# An antibody Fv against phage tail assembly chaperone G

The starting design is an antibody Fv modelled against phage tail assembly chaperone G from Bacillaceae, whose sequence here may represent a single domain. All structures and binding effects below are computed with a model rather than measured.

Starting design: VH: QITLKESGPTLVKPTQTLTLTCTVSGFSLTEYGVHWIRQPPGKALEWLGVILRYGKTDYNAAFMSRLTITKDNSKNQVVLTMNNMDPVDTATYYCARTDLDIQAFAYWGQGTLVTVSS VL: DIQMTQSPSSLSASVGDRVTITCKASQDINNDLAWYQQKPGKAPKLLIYDASSRYTGVPDRFSGSGYGTDFTFTISSLQPEDIATYFCQQYYDANYTFGQGTKLEIK

Target: MNNMKVTLEINKKEKQFIAPSIKARAFRRALELNAKLDFENLTVDDLDTLTGFVCEVYGNQFTVDDLYDGLPAAEFLPTLTDTMTAIVSGVGGAEGNEGNDQGK

Folding the sequences together gives this model.
């Protein structure tokens, strides 16, 4: 089973980060955000909130700016939503699968 | 099993363009960048450049005016193009990959010797 | 560019000897240094990364140490199969640079 991971471009290098074990508080927050946010119509404030949450899930090994600057625009939102899906499906540190879609 | 293999001409005339292909297996070019590194006979290795997983390139400044790296993710191929070859460019050319958490070159192709001679 | 200076350029030793090779960086590179083994006609093989960590499958007679600018690679008890050229590489910045190598021969 693979831990949840993200690869960012930082200082012209590709660096991979592995999320620590997902605690119940992070799971609860992911459910709250998944219910609150409209992923088809995200505002900038919604993106900042989601990006900040993803940074916290990775133990703040990188900053919000690192995340915004380290991914192409086309890959940014899928990266965030894949992280959310992995947490709410219960596979955070266990599998690399995206898991089931929840909350629709 | 992760493999990289260089292919292309072994003899090139001065001023000609060199094209080398790195064919990869056991990993996706959408997940890892691939580097080109060369070694002139009896000399140190020289890093030439990289194509990152999303297609961004970075080149050694000494070579960037004549160097292009491209890839085709679906064919598992990374292509080095180097213009205006000179006898000093005679070297073994390698493609290589890091482990992203280690950042050192854990995987190398076998290398291909390219001789630039009249 | 960060220059990597290796010494000695060549070395001759007997089976069972302790072998030490040094590598000096022209600036502080923290521990972003690797050591490679290259046998004639073969691609380099990663031995040590992060100055002191052995890569998977590397025998424990190979070790490295150092931080900053001065780095050491050691073979604790030389074996016949260790005939090769050894070189260091920095990956502190994205313009990777390599030492010139130390050719190791068995007496």
């Amino acid at each position: 089973m693979n831990n949840m991971k993200v690869t960012l471009e930082i200082n012209k290098k590709e660096k991979q980060f592995i999320a620590p074990s997902i605690k119940a508080r992070a799971f609860r927050r992911a459910l709250e955000l998944n219910a609150k946010l409209d992923f088809e119509n995200l505002t900038v404030d919604d993106l900042d909130t989601l990006t900040g949450f993803v940074c916290e899930v990775y133990g703040n090994q990188f900053t919000v700016d690192d995340l915004y600057d380290g991914l192409p625009a086309a890959e940014f939102l899928p990266t965030l939503t894949d992280t959310m899906t992995a947490i709410v499906s219960g596979v955070g540190g266990a599998e690399g699968n995206e898991g089931n879609d929840q909350g629709k | 099993q992760i493999t990289l293999k260089e292919s292309g001409p072994t003899l090139v005339k001065p001023t000609q363009t060199l094209t080398l292909t790195c064919t990869v297996s056991g990993f996706s070019l959408t997940e890892y960048g691939v580097h080109w590194i060369r070694q002139p006979p009896g000399k140190a290795l020289e890093w030439l450049g990289v194509i990152l997983r999303y297609g961004k390139t970075d080149y050694n400044a000494a070579f960037m005016s004549r160097l292009t790296i491209t890839k085709d993710n679906s064919k598992n191929q990374v292509v080095l193009t180097m213009n205006n070859m000179d006898p000093v460019d005679t070297a073994t050319y390698y493609c290589a990959r890091t482990d992203l958490d280690i950042q050192a070159f854990a995987y190398w192709g076998q290398g291909t010797l390219v001789t630039v001679s009249s | 560019d960060i220059q990597m200076t290796q010494s000695p350029s060549s070395l001759s030793a007997s089976v069972g000897d302790r072998v030490t090779i040094t590598c000096k960086a022209s600036q502080d590179i923290n521990n972003d240094l690797a050591w490679y083994q290259q046998k004639p006609g073969k691609a380099p093989k990663l031995l040590i990364y992060d100055a002191s960590s052995r890569y998977t499958g590397v025998p424990d007679r190979f070790s490295g140490s150092g931080y900053g600018t001065d780095f050491t690679f050691t073979i604790s008890s030389l074996q016949p199969e260790d005939i090769a050229t050894y070189f260091c590489q920095q990956y502190y910045d994205a313009n990777y640079t390599f030492g010139q190598g130390t050719k190791l021969e068995i007496k």

Numbering runs sequentially along each chain and follows no antibody scheme. Binder residues are marked VH or VL, and all others belong to the target.

The Fv sits mainly on the target's strands and connecting loop between Thr7 and Gln16. Target Glu14 lies at the centre, hydrogen bonded to the backbones of VH Gly33 and VH Arg53 and flanked by VH Leu52 and VH Leu100. CDR-L3 meets target Lys12 and Lys13 at the turn, while VH Tyr54 reaches a separate patch at target Pro72 and Glu75. Each mutation is made in the working design, meaning the best so far, and judged against it.

## CDR-H2 and the target's glutamates

What happens when VH p.Leu52Tyr places an aromatic ring in CDR-H2?

This design is predicted to bind worse, so the starting design remains the working design. VH Leu52 rests against target Glu9 and Glu14, whose side chains offer nonpolar carbons as well as charged tips. The tyrosine design has no reliable modelled placement, so its contacts are unknown, but the longer, rigid ring may fit this space poorly.

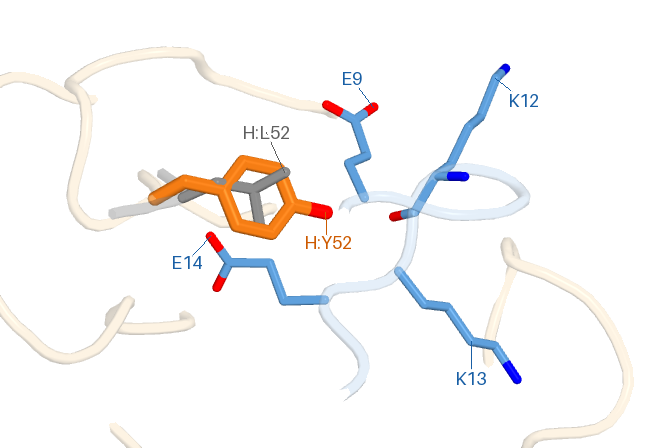
VH p.Leu52Tyr is laid onto the earlier design's pose, with the old side chain gray, the new one orange, and target Glu9, Lys12, Lys13 and Glu14 blue. The close-ups each come from a single predicted structure, whose polar contacts are dashed; a bond that most other predictions lack is treated as absent in the text.

How does VH p.Tyr54Thr, which trades a ring for a short polar side chain, affect the design?

The modelled interface improves, and the mutation enters the working design. VH Tyr54 lies against target Pro72 in a loop and Glu75 in a helix. Threonine keeps only the proline contact, and neighbouring VH Arg53 gains a salt bridge to Glu75. The smaller residue plausibly makes room for that charge pair, which seems to outweigh a lost contact between VH Leu100 and target Thr7.

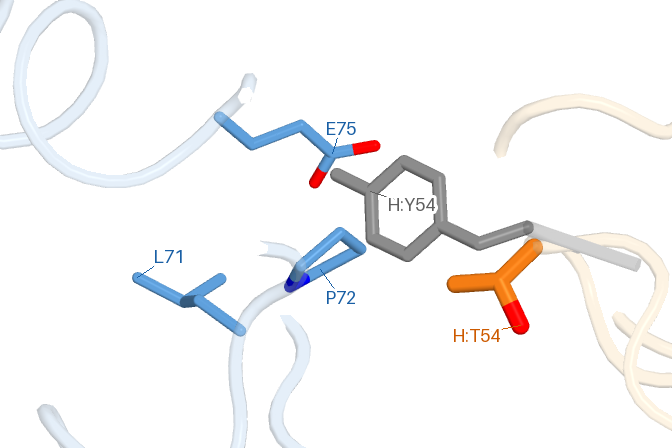
VH p.Tyr54Thr is shown beside target Leu71, Pro72 and Glu75.

What follows from putting a charge at the same position with VH p.Thr54Asp?

The mutation is predicted to be very damaging, and threonine stays. Whereas VH Thr54 touches target Pro72, the aspartate design cannot be placed with confidence. Small size alone is evidently not enough. An acid here may repel target Glu75 or compete with it for VH Arg53.

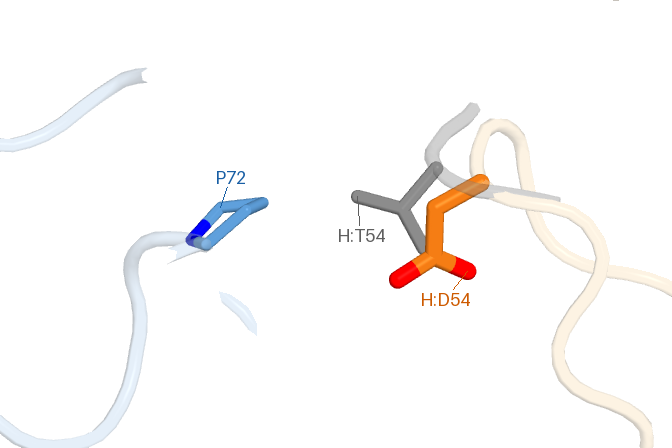
VH p.Thr54Asp is shown with target Pro72.

## CDR-L3 and CDR-H2 around the turn

How does the design respond to VL p.Asp93Tyr in CDR-L3?

It is predicted to bind far worse, so aspartate is retained. VL Asp93 only grazes target Lys13, and the tyrosine design yields no dependable arrangement, so the contacts do not explain the size of the loss. Longer-range attraction to the lysine, or an influence on loop shape, is possible.

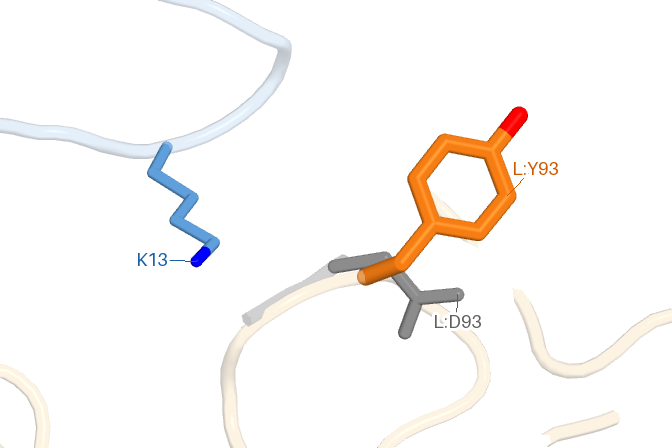
VL p.Asp93Tyr is overlaid on the earlier design's pose near target Lys13.

What is the effect of VH p.Leu52Asp, which swaps a hydrocarbon side chain for an acid?

The modelled interface deteriorates sharply, and leucine stays. With no trustworthy model of the new complex, the explanation rests on the leucine's contacts with target Glu9 and Glu14. Aspartate would remove nonpolar surface and bring a negative charge close to both, probably causing repulsion.

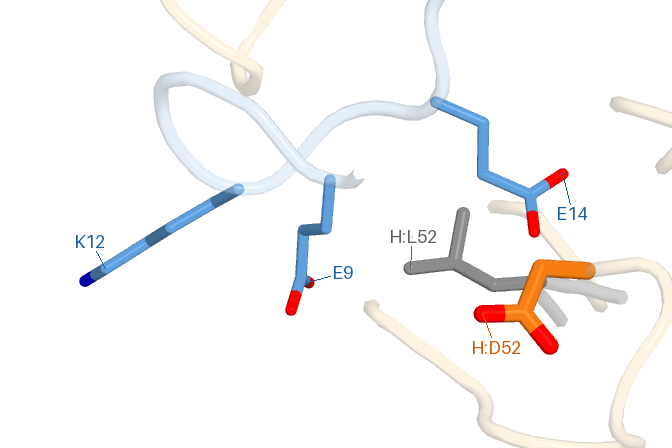
VH p.Leu52Asp appears with target Glu9, Lys12 and Glu14.

How does tyrosine compare with arginine in VH p.Arg53Tyr?

The exchange is predicted to be very harmful and is not kept. VH Arg53 hydrogen bonds to the backbone of target Thr7, lies against Thr7 and Glu14, bonds to Glu14 through its own backbone, and pairs with Glu75. Where the tyrosine design sits is uncertain. A neutral, stiff ring presumably cannot link strand and helix as the long, positive arginine does.

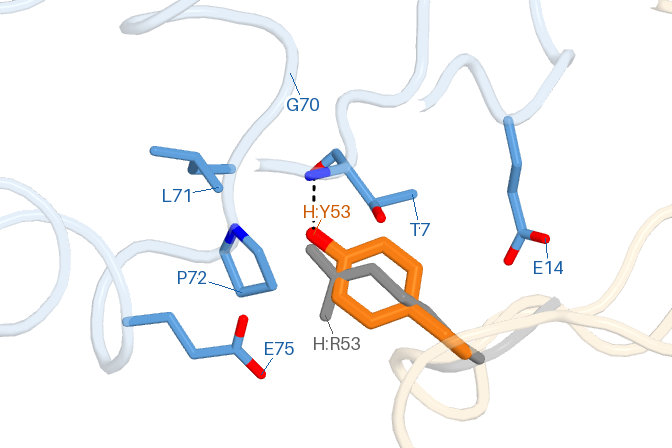
VH p.Arg53Tyr is drawn among target residues including Thr7, Glu14, Pro72 and Glu75.

What does VL p.Tyr96Leu do by removing a ring from CDR-L3?

This design is predicted to bind worse, leaving the working design unchanged. There, VL Tyr96 makes only light contact with target Lys13, and the leucine design gives no reliable contacts to compare. So slight a touch explains little, although the ring might help support the surrounding loops.

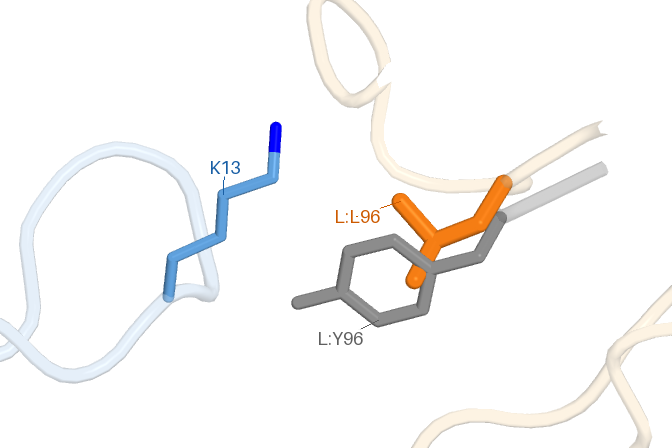
VL p.Tyr96Leu is shown next to target Lys13.

## CDR-H3 and CDR-H2 along the strands

What comes of VH p.Asp101Ile, which replaces an acid in CDR-H3 with a branched hydrocarbon?

The modelled interface improves greatly, and the mutation is carried forward alongside VH Thr54. VH Asp101 scarcely reaches target Gln16, whereas isoleucine settles against both Gln16 and Ile18. Next door, VH Leu100 gains a backbone-to-backbone hydrogen bond with Gln16, although VH Arg53 loses its packing against Thr7.

Alternate residues of a strand point the same way, so Gln16 and Ile18 present a shared surface. Isoleucine probably covers it without the cost of burying a charge, and may hold CDR-H3 in position for backbone pairing.

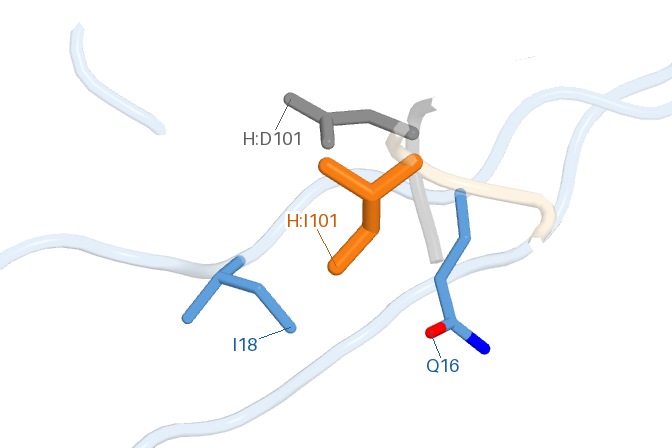
VH p.Asp101Ile is shown with target Gln16 and Ile18.

How does a small polar ring fare in VH p.Leu52His?

The design is predicted to bind far worse, and leucine again remains. Histidine keeps the contact with target Glu14 but loses the one with Glu9. VH Arg53 gains a salt bridge to Glu14, yet VH Asp58 now lies close to the like-charged Glu9. Together with the tyrosine and aspartate results, this suggests that the position needs leucine's shape and nonpolar character.

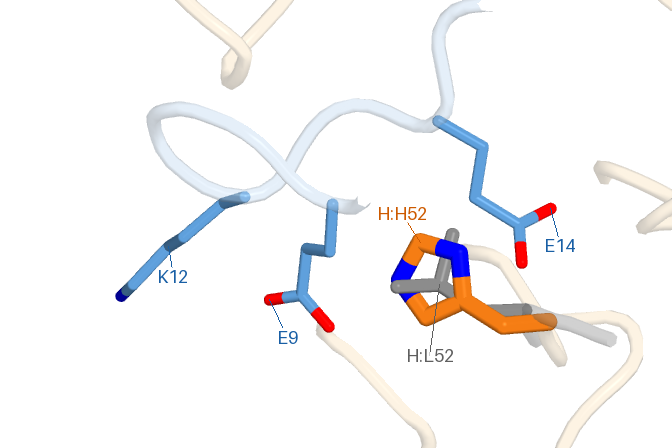
VH p.Leu52His appears beside target Glu9, Lys12 and Glu14.

What does the same exchange do in CDR-H3, as VH p.Leu100His?

It is predicted to be highly damaging and is set aside. VH Leu100 contacts target Glu14 and Gln16 and pairs with the Gln16 backbone. Histidine touches both and adds Thr7, but the backbone bond disappears, as do the contacts of VH Ile101 with Gln16 and Ile18. The ring appears to shift the loop, so a contact gained locally comes at its neighbour's expense.

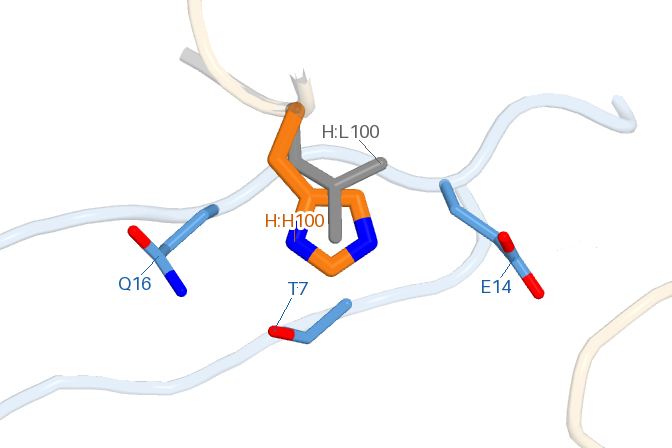
VH p.Leu100His is drawn with target Thr7, Glu14 and Gln16.

What happens when VH p.Arg53Pro introduces a cyclic residue into CDR-H2?

The modelled interface deteriorates severely, so arginine is kept. No convincing complex emerges for the proline design. Proline lacks the reach for arginine's hydrogen bond to target Thr7, the charge to pair with Glu75, and the backbone NH to donate to Glu14. Any of these losses could contribute.

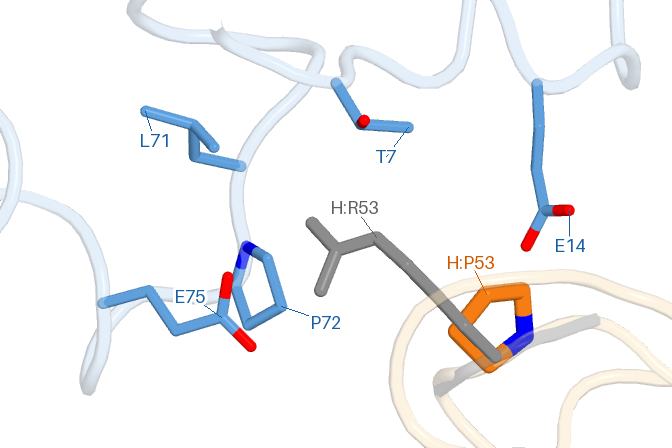
VH p.Arg53Pro is laid onto the earlier design's pose with target Thr7, Glu14, Leu71, Pro72 and Glu75.

How does VH p.Asp58Tyr, farther along CDR-H2, change the prediction?

The mutation is predicted to be advantageous and joins the working design. VH Asp58 merely brushes target Lys12, while tyrosine lies against Glu9 and Lys12 and hydrogen bonds to Glu9. VH Lys56 gives up its packing and salt bridge with Glu9. The trade probably pays because the ring covers the carbon stems of the target side chains while removing a negative charge near Glu9.

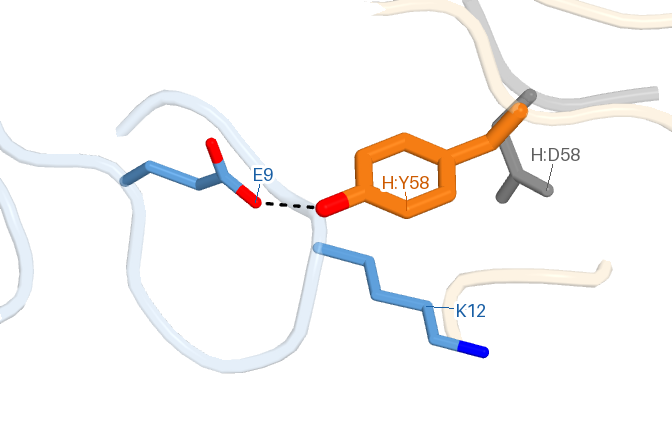
VH p.Asp58Tyr is shown with target Glu9 and Lys12.

## Backbone contacts at target Lys13 and Glu14

What results from adding a side chain in CDR-H1 with VH p.Gly33Asn?

This design is predicted to bind much worse, and glycine stays. The backbone of VH Gly33 hydrogen bonds to target Glu14, but the asparagine design's position on the target is unresolved. Glycine may permit a close approach that the larger residue obstructs.

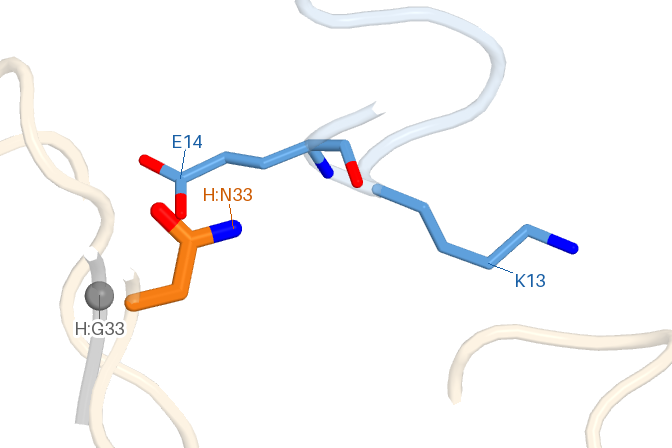
VH p.Gly33Asn is overlaid on the earlier design's pose beside target Lys13 and Glu14.

What is the effect of exchanging an aromatic side chain for an aliphatic one in VL p.Tyr92Leu?

The mutation is predicted to be tolerated, with essentially no change, and the working design keeps tyrosine. Both residues hydrogen bond to target Lys13 through their backbone, which likely explains why this side-chain swap matters so little.

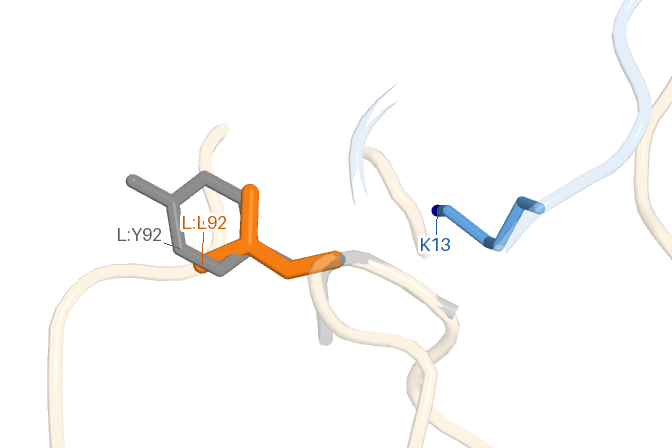
VL p.Tyr92Leu appears next to target Lys13.

How does a short hydroxyl-bearing side chain perform in VH p.Arg53Thr?

It is predicted to be very harmful, so arginine remains. Threonine preserves the packing and backbone bond with target Glu14 and adds a side-chain hydrogen bond to it, while VH Lys56 regains its salt bridge to Glu9. However, the links to Thr7 and Glu75 vanish, as does the bond from VH Gly33 to Glu14. As with tyrosine and proline, the likely problem is the loss of arginine's combined reach and charge.

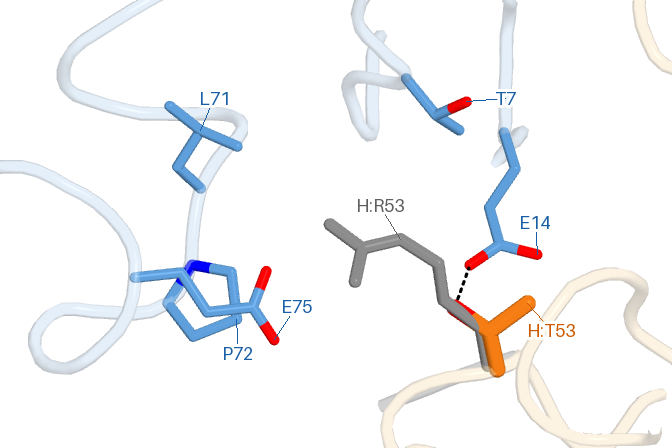
VH p.Arg53Thr is drawn with target Thr7, Glu14, Leu71, Pro72 and Glu75.

## The whole interface

The best design overall combines VH p.Tyr54Thr, VH p.Asp58Tyr and VH p.Asp101Ile, and is predicted to bind far better than the start. Its interface is modelled with confidence, although real binding is untested.

Final design: VH: QITLKESGPTLVKPTQTLTLTCTVSGFSLTEYGVHWIRQPPGKALEWLGVILRTGKTYYNAAFMSRLTITKDNSKNQVVLTMNNMDPVDTATYYCARTDLIIQAFAYWGQGTLVTVSS VL: DIQMTQSPSSLSASVGDRVTITCKASQDINNDLAWYQQKPGKAPKLLIYDASSRYTGVPDRFSGSGYGTDFTFTISSLQPEDIATYFCQQYYDANYTFGQGTKLEIK

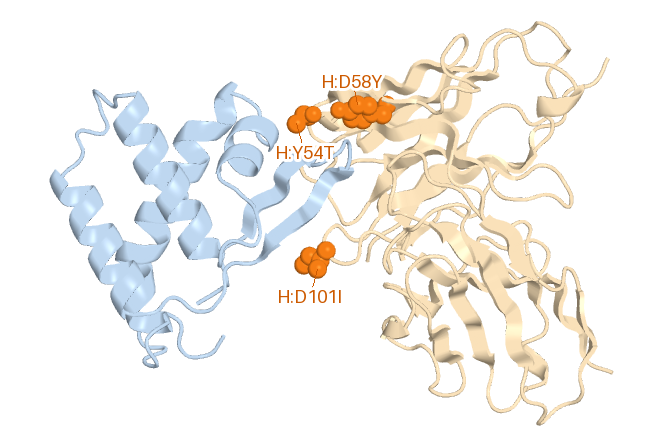
The final complex shows the target in pale blue and the binder in pale orange, with side chains that differ from the start as orange spheres.

The predictions favor a binder that surrounds target Glu14, using glycine at VH 33, leucines at VH 52 and VH 100, and an arginine at VH 53 that also reaches Thr7 and Glu75. Around this core, they favor a small neutral threonine at VH 54 against Pro72, a tyrosine at VH 58 across Glu9 and Lys12, and a hydrophobic isoleucine at VH 101 over Gln16 and Ile18.

CDR-L3 holds target Lys13 partly through backbone bonds. VL 92 accepts tyrosine or leucine, while the predictions support keeping VL Asp93 and VL Tyr96 despite their modest contacts. They argue against aspartate at VH 52, 54, 58 and 101, against rings in place of the central leucines or arginine, against shortening that arginine, and against added bulk at VH 33.